# Substitutions in a minibinder for serine–tRNA ligase

The target is serine–tRNA ligase from Alphaproteobacteria.

Target sequence: MSATALREEASDPSPSASHALHGSDRIWPETNCYVDLWIELLHGRGLVPEAMLGFTLRQDFEGDQFTFFKPPPGDIERLYGLSIQELAIFESLEAHAGVQVARGCPVLVEVDAIHLPDTVGTTYGREHGKTTIGILGLDAGERRLDYLHNAGRFRLQGGDYDGIFAAGILFPYAEFVKPVGPPLTPDDLPRAALDLLRHHRRFAPRTNPILAFRDALAERVEVLVQNPLSVFHGYAFNTTRQLGANFELLGSHLAWLDSHGVADMSSGSELAQKLAAEAKAFQFQLARAFGRHNATGLCQRLDGLAGTYDAVFAALDRALS

Starting binder sequence: SMREIDDLFYEFFENYSRSSSKEVLIELLEVLIDMVRNNPDLPEEIKEEMLEFLEDMLEKFRS

Predicted starting complex, target first:
């Protein structure tokens, strides 16, 4: 498939609906801004985002937070023929992003959420916040930007455009997405995804990360829950949400592999979904502990989640053997 | 949908952080409670934990 054909497929407007991984039946309809962006970028190109999700096996507890994983560039290239390249910004973000978008290469860039109208009700016009968008279209003359953010595709214009490109202290980190070959065929894709899952299994945490979370939480929970409920939101995003969303994505990956007959993943998929639901329930138990300023019995609830984590990997190891 | 519930839940936290009036917070909580109670697709364990939190907060603001 030629680079022109790949570029045209990538620029074809998506139907009005987000990918099923962001559907109404999800326990975690949004996960983190980078993974959600990639799901919709691939979806918009008619590709299969479920195939890249083997990396979710590697999530660990990083001392005070769960890993904020990004799809590895090597996985993206192997599965979809897309190369992720760093975009140097030395004149202006607007100018350099414009060049790449004109070449048919989306630009992934950290921006200030205060300028993003899709965040109305939270940060738009109110609060500075770092987030990643995927620029799909840029028209400097009309001061208009077409972009992916989280689970959606949006447009901004005028003052919001000016704000996105206004100079801060430093230029933001930026990447561009370059088609370098055809995606794998539907026949080859599930086997390649299984190979990547086997690879990631070798590098999954050596010890149960939910037990590490439990121990870290136990050290601080009495002080933590004395903070206002507003503090809960940031803590939960980096702990319960990352854990739950990660395992829901793994569950979808394993179900997708199972549906293609390359491995018997039904048990592992069901257990990963169970863990995702248990994490959501725990998030509200944590919210209640903040609201009541009382964490009695909270950390013990993580023993159940840790048991489900072990069951996921036991089922996975049987399926991969 | 869980997305609609999550969106309203985040709206509640934002209004709480801005110190919006008790009346605004109570209205958000009442809409959320109704939405959670009437969602047939929400897993029961999650529904129970959501309602426990939401009803605690509603009681707190009304007393």
């Amino acid at each position: 498939m030629s680079a022109t054909a790949l570029r045209e497929e990538a620029s074809d407007p998506s139907p009005s609906a987000s990918h099923a991984l962001h559907g109404s039946d999800r326990i975690w309809p949004e996960t983190n801004c980078y993974v959600d962006l990639w799901i919709e970028l691939l979806h918009g190109r008619g590709l299969v985002p479920e195939a890249m999700l083997g990396f979710t096996l590697r999530q660990d507890f990083e001392g005070d937070q769960f890993t904020f994983f990004k799809p590895p560039p090597g996985d993206i290239e192997r599965l979809y023929g897309l190369s992720i390249q760093e975009l140097a910004i030395f004149e202006s973000l607007e100018a350099h992003a414009g060049v790449q978008v004109a070449r048919g290469c989306p630009v992934l860039v950290e921006v200030d959420a205060i300028h993003l109208p899709d965040t109305v009700g939270t940060t738009y016009g109110r609060e500075h916040g770092k987030t990643t968008i995927g620029i799909l279209g840029l028209d400097a003359g009309e001061r208009r930007l077409d972009y992916l953010h989280n689970a959606g595709r949006f447009r901004l214009q005028g003052g919001d455009y000016d704000g996105i490109f206004a100079a801060g202290i430093l230029f933001p980190y930026a990447e561009f997405v370059k088609p370098v070959g055809p995606p794998l065929t539907p026949d080859d894709l599930p086997r390649a995804a299984l190979d990547l899952l086997r690879h990631h299994r070798r590098f999954a945490p050596r010890t149960n990360p939910i037990l590490a979370f439990r121990d870290a939480l136990a050290e601080r929970v009495e002080v933590l829950v004395q903070n206002p409920l507003s503090v809960f939101h940031g803590y939960a995003f980096n702990t319960t949400r990352q854990l739950g969303a990660n395992f829901e994505l793994l569950g979808s990956h394993l179900a997708w592999l199972d549906s293609h007959g390359v491995a018997d993943m039904s048990s592992g998929s069901e257990l990963a979904q169970k863990l995702a639901a248990e994490a959501k329930a725990f998030q509200f138990q944590l919210a209640r502990a903040f609201g009541r300023h009382n964490a009695t019995g909270l950390c013990q609830r993580l023993d159940g989640l840790a048991g489900t984590y072990d069951a996921v990997f036991a089922a996975l190891d049987r399926a991969l053997s | 949908s869980m997305r609609e519930i999550d969106d309203l839940f985040y709206e509640f936290f934002e209004n709480y952080s801005r110190s919006s009036s008790k009346e605004v917070l109570i209205e958000l909580l009442e809409v959320l409670i109704d939405m959670v109670r009437n969602n047939p697709d929400l897993p029961e364990e999650i529904k129970e934990e959501m309602l426990e939190f939401l009803e605690d907060m509603l009681e707190k603001f009304r007393s």

All structures and binding effects here come from computation rather than measurement.

## R3S+E49K+E52Q

Problem: In the starting design, our current lead, binder Arg3 forms a salt bridge with target Glu30 and hydrogen-bonds to the backbone of His22 and Pro29. Binder Glu49 hydrogen-bonds to target Gln285, and binder Glu52 pairs with target Arg288. How does R3S+E49K+E52Q look for binding?

Solution: Poor; predicted binding deteriorates sharply, and the lead stays. The mutant cannot be placed reliably on the target, so its contacts are unknown. Losing Arg3's bonds may matter, but three simultaneous substitutions leave the cause open.

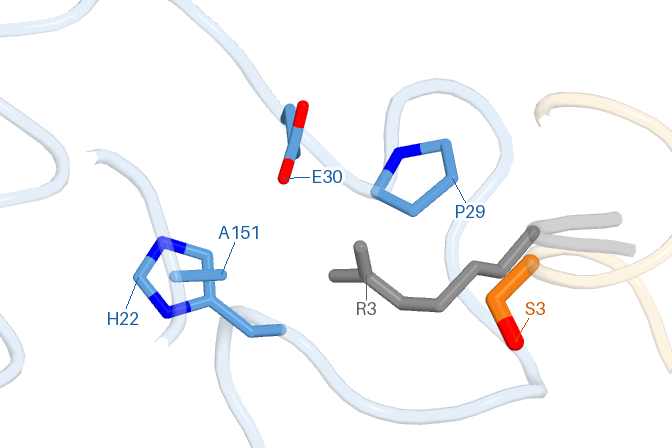
R3S, overlaid on the earlier pose near target His22, Pro29 and Glu30, with the old side chain gray, the new one orange and target residues blue. Dashes in these pictures mark polar contacts in a single prediction; only those that persist from model to model count as bonds in the text.

## R18F+I46H

Problem: Binder Arg18, in helix 1, sits near the like-charged target Arg126. Binder Ile46, in helix 3, rests against target Ile27, Ala277 and Lys280. Does R18F+I46H weaken or strengthen the association?

Solution: It weakens it in the prediction, and neither substitution is kept. Phe18 lies against target Arg126, while His46 touches target Ala277, Glu278 and Ala281, leaving Ile27 and Lys280. A polar ring may suit this largely nonpolar patch less well than isoleucine.

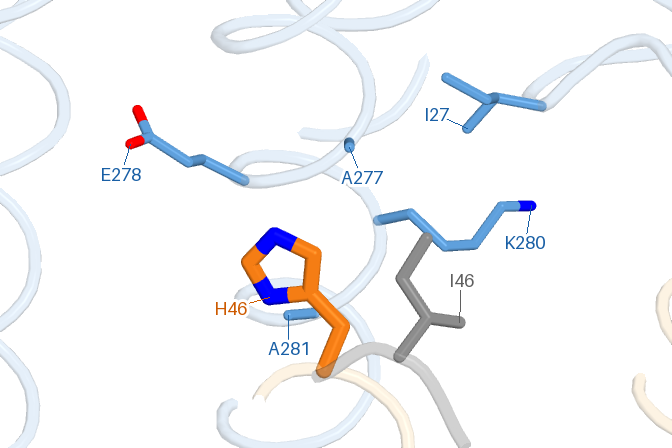
I46H among target Ile27, Ala277, Glu278, Lys280 and Ala281.

## E49K

Problem: Binder Glu49 touches target Ala281 as well as bonding to Gln285. Is binding lost with E49K alone?

Solution: No, it is predicted to be preserved, and the lead is unchanged. Lys49 still touches both residues, though it lacks the hydrogen bond and approaches the positive target Arg301. That bond seems dispensable, and E49K alone does not explain the first mutant.

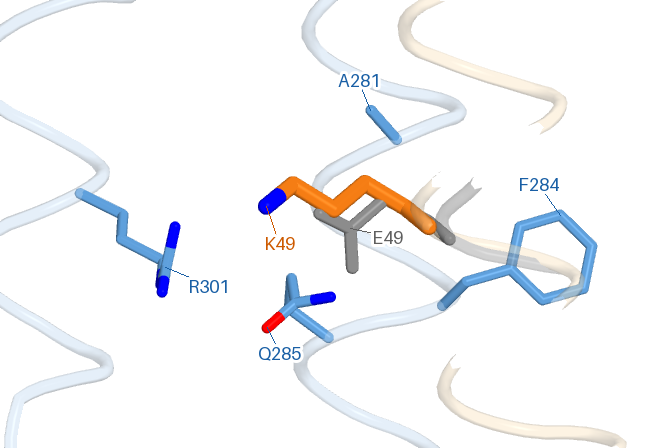
E49K near target Ala281, Gln285 and Arg301.

## F9E

Problem: Binder Phe9, in helix 1, leans on target Phe284. Does F9E hurt binding?

Solution: Yes, it hurts modelled binding, so Phe9 stays. Glu9 still reaches target Phe284, but a carboxylate is probably a poorer partner for that ring than another aromatic group. A contact can survive while its chemistry worsens.

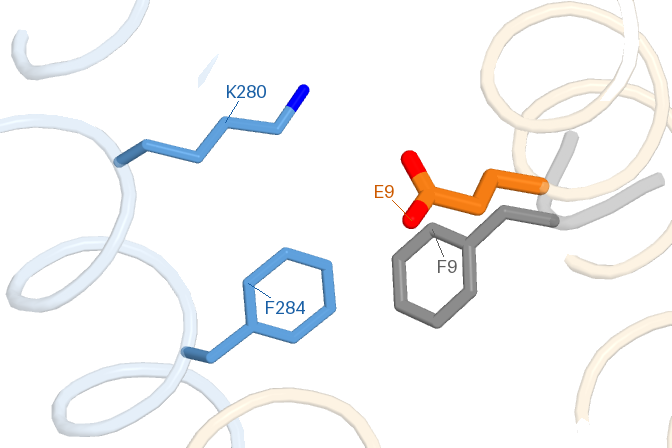
F9E beside target Lys280 and Phe284.

## E52L

Problem: Binder Glu52, in helix 3, lies against target Arg288 and forms a salt bridge with it. Is the binder worse after E52L than the current lead?

Solution: No, it is predicted to bind far better and becomes the current lead. Leu52 rests on target Arg288, which binder Asp56 now also lies against. Leucine plausibly covers arginine's hydrocarbon stem, gaining more than an exposed salt bridge offers in competition with water.

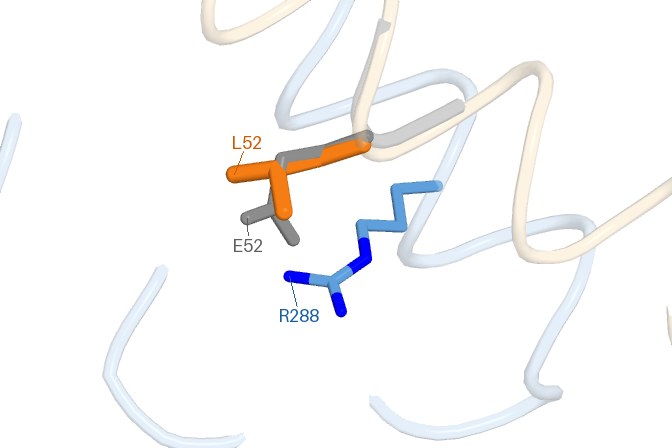
E52L beside target Arg288.

## Y10D+E14Y

Problem: In helix 1, binder Tyr10 touches target Thr122 and His233, while binder Glu14 sits near the similarly negative target Glu127. Up, down or flat: how does Y10D+E14Y affect binding?

Solution: Up, by prediction, and both substitutions join the lead. Asp10 hydrogen-bonds to target His233, and Tyr14 spreads over target Thr122, Arg126 and Glu127. Relief of repulsion, added packing or the new bond could each contribute; this mutant cannot separate them.

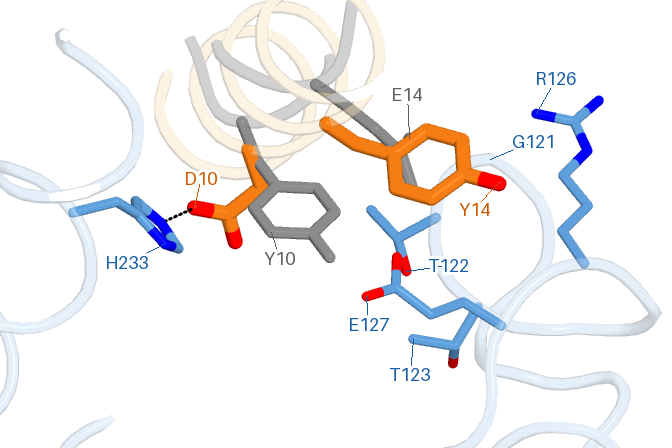
Y10D+E14Y with target Thr122, Arg126, Glu127 and His233.

## M2D+D6R+E45A

Problem: Binder Met2 contacts target Ile27, Pro29 and Lys280. Binder Asp6 forms a salt bridge with that lysine, and binder Glu45 touches target Ala281. How does M2D+D6R+E45A look for binding?

Solution: Poor; computed binding falls steeply, and the mutant is dropped. Asp2 only grazes the target, and Ala45 makes no lasting contact. Arg6 pairs with target Glu30 but approaches the positive target Arg241. Lost nonpolar packing and the broken Lys280 pairing are both plausible causes.

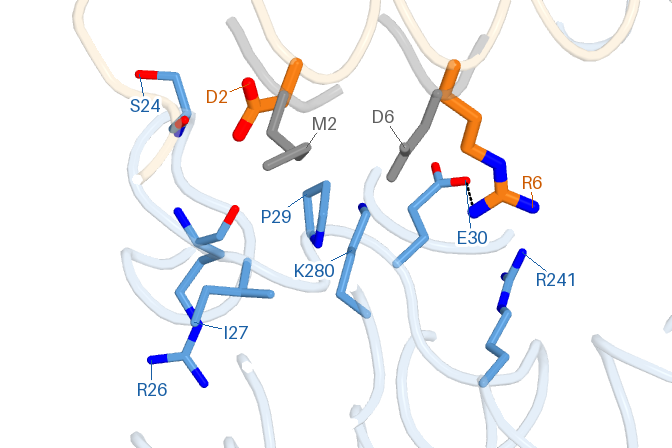
M2D+D6R with target Ile27, Pro29, Glu30, Arg241 and Lys280.

## M2I+Y16V+D41H

Problem: Binder Met2 lies against target Ile27, Pro29 and Lys280, and binder Tyr16 against target Leu229. Asp41, in a binder loop, has no consistent target partner. Does M2I+Y16V+D41H weaken or strengthen the association?

Solution: It strengthens the modelled association, and all three are carried forward. Ile2 nestles against target Asp25, Arg26, Ile27 and Pro29, its backbone hydrogen-bonding to Ser24 and Asp25. Val16 keeps the Leu229 contact, and His41 hydrogen-bonds to target Asp25. A closer grip on this target loop may explain the gain, though no substitution is tested alone.

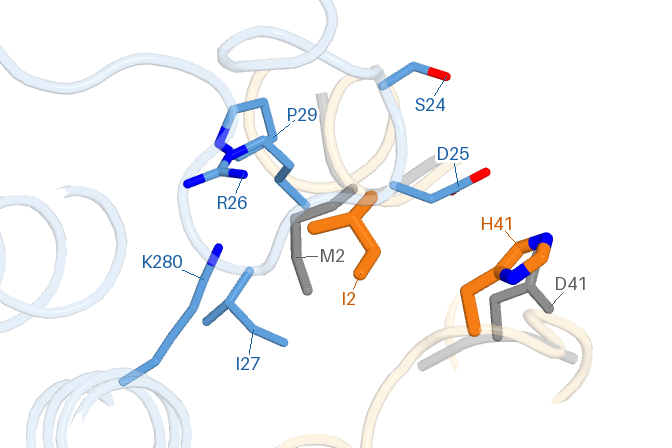
M2I+D41H with target Ser24, Asp25, Arg26, Ile27 and Pro29.

## L52A+M57K

Problem: In helix 3, binder Leu52 covers target Arg288, and binder Met57 touches target Gly291. Is binding lost with L52A+M57K?

Solution: Yes, predicted binding declines greatly, so the lead stands. Ala52 still touches Arg288 but offers less surface, while Lys57 brings a charged side chain against the nonpolar target Leu229. Either change could be costly.

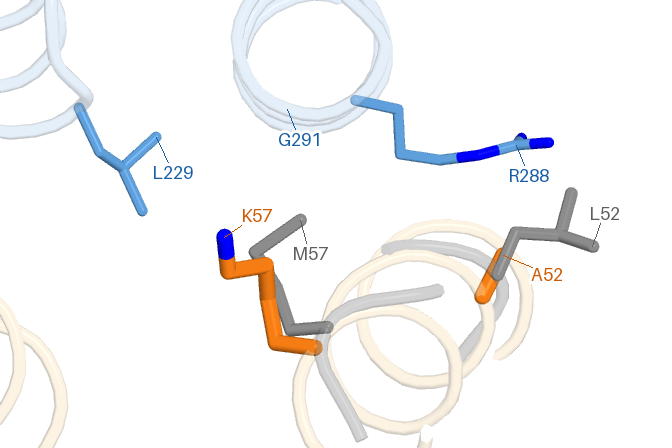
L52A+M57K with target Leu229, Arg288 and Gly291.

## E45I+E49D+F53L

Problem: Binder Glu45 and Glu49 touch target Ala281, with Glu49 also bonding to target Gln285. Binder Phe53 spans target Leu229, Ala287 and Arg288. Does E45I+E49D+F53L hurt binding?

Solution: Yes, it is predicted to hurt, and none is kept. Ile45 adds contacts with target Ala277 and Glu278, and Asp49 retains the Gln285 bond. Leu53 trades target Leu229 for Phe284. Losing the ring's reach may matter, but binder Asp10 also loses its bond to target His233, so the cause is uncertain.

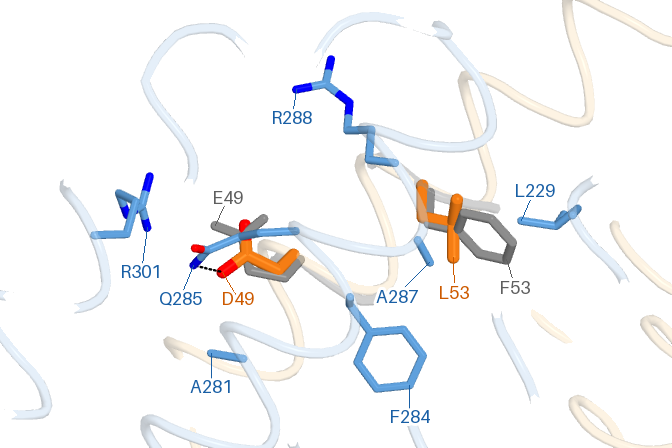
E49D+F53L with target Leu229, Phe284, Gln285, Ala287 and Arg288.

## I2L+Y14Q+R18Y

Problem: Binder Ile2 holds the target loop around Asp25, binder Tyr14 touches target Thr122 and His233, and binder Arg18 sits near target Arg126. Is the binder worse after I2L+Y14Q+R18Y than the current lead?

Solution: Yes, it is expected to bind worse and is set aside. Leu2 touches only target Asp25 and Ile27, without the backbone hydrogen bonds. Gln14 bonds to target Glu127, and Tyr18 to the backbone of target Arg126. These bonds apparently cannot offset the looser loop contact or the missing ring at binder position 14.

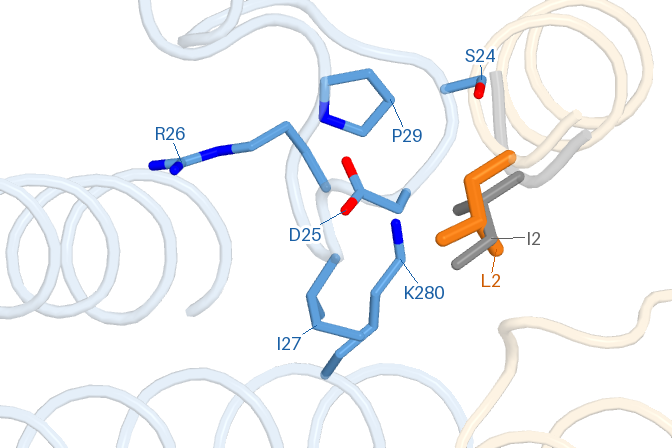
I2L with target Ser24, Asp25, Arg26, Ile27 and Pro29.

## I2M+E11R+M50F

Problem: Binder Ile2 holds the same loop, binder Glu11 just brushes target Gly121, and binder Met50 rests on target Phe284. Up, down or flat: how does I2M+E11R+M50F affect binding?

Solution: Down, as computed, and the lead stays. Met2 touches target Ile27 and Pro29 but loses the backbone hydrogen bonds. Arg11 settles against Gly121, and Phe50 against Phe284. The result again suggests that isoleucine's branched shape suits the loop, although the other substitutions may share the blame.

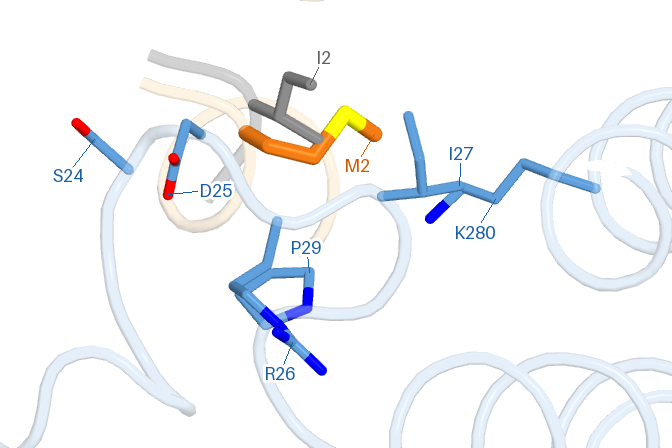
I2M with target Ser24, Asp25, Arg26, Ile27 and Pro29.

## Y14F+S17T+P43Y

Problem: Binder Tyr14 contacts target Thr122 and His233, binder Ser17 skims target Ser230, and binder Pro43 meets target Ile27. How does Y14F+S17T+P43Y look for binding?

Solution: Unremarkable, with predicted binding about the same, so the lead is retained. Phe14 touches target Thr122, Thr123, Arg126 and Glu127. Thr17 meets target Leu229 and Ser230, and Tyr43 adds target Ala277. Binder Ile46 meanwhile leaves target Ile27, so gains and losses may cancel.

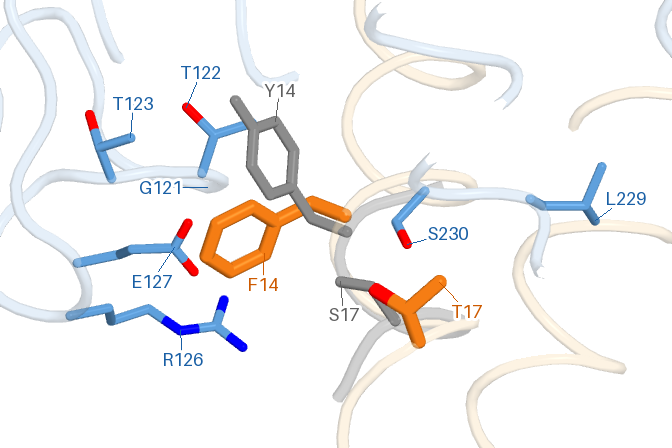
Y14F+S17T with target Thr122, Thr123, Arg126, Glu127, Leu229 and Ser230.

## H41N

Problem: Binder His41 touches target Asp25 and hydrogen-bonds to it. Does H41N weaken or strengthen the association?

Solution: It does neither in the prediction, and His41 stays. Asn41 makes the same contacts, suggesting that a hydrogen-bond donor serves here with or without a ring.

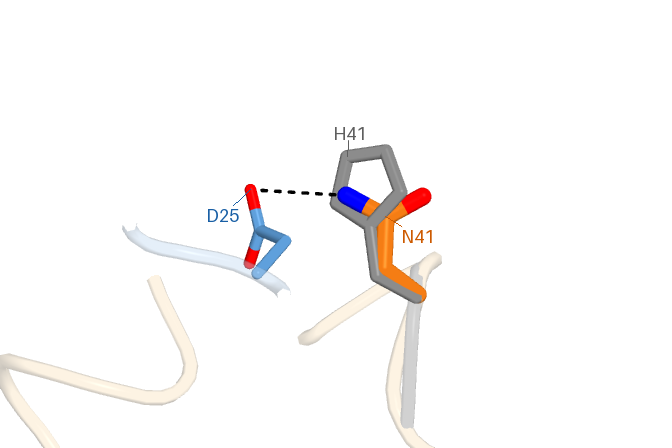
H41N beside target Asp25.

## M2I+Y10D+E14Y+Y16V+D41H+E52L

The best design carries these six substitutions. It is predicted to bind far better than the start, with a confidently modelled interface.

Final binder sequence: SIREIDDLFDEFFYNVSRSSSKEVLIELLEVLIDMVRNNPHLPEEIKEEMLLFLEDMLEKFRS

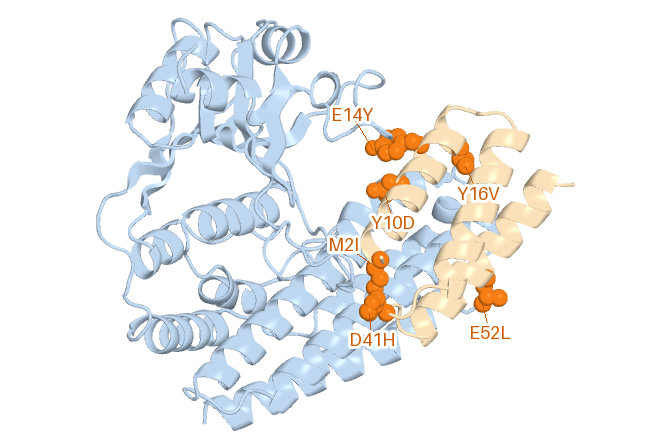
The final complex, with the target pale blue, the binder pale orange and side chains that differ from the start as orange spheres.

## What this target wants from a binder

The predictions favor a nonpolar face on binder helices 1 and 3. Binder Phe9 and Met50 meet target Phe284, while binder Phe13, Val16 and Phe53 gather around target Leu229. The clearest evidence, from single substitutions, favors phenylalanine at binder position 9 and leucine at 52, against target Arg288, over glutamate at either.

Combined substitutions more tentatively favor binder isoleucine at 2, aspartate at 10, an aromatic ring at 14 and 53, a hydrogen-bond donor at 41 and a nonpolar side chain at 46. The best design also keeps binder Arg3 and Asp6 paired with target Glu30 and Lys280, respectively. Binder position 49 tolerates either charge.

The predictions argue against putting charge on the binder's nonpolar contacts at 2, 9 and 57, shrinking Leu52, or replacing Arg3 or Asp6, though of these only position 9 is tested alone. Extra contacts by themselves do not ensure better predicted binding.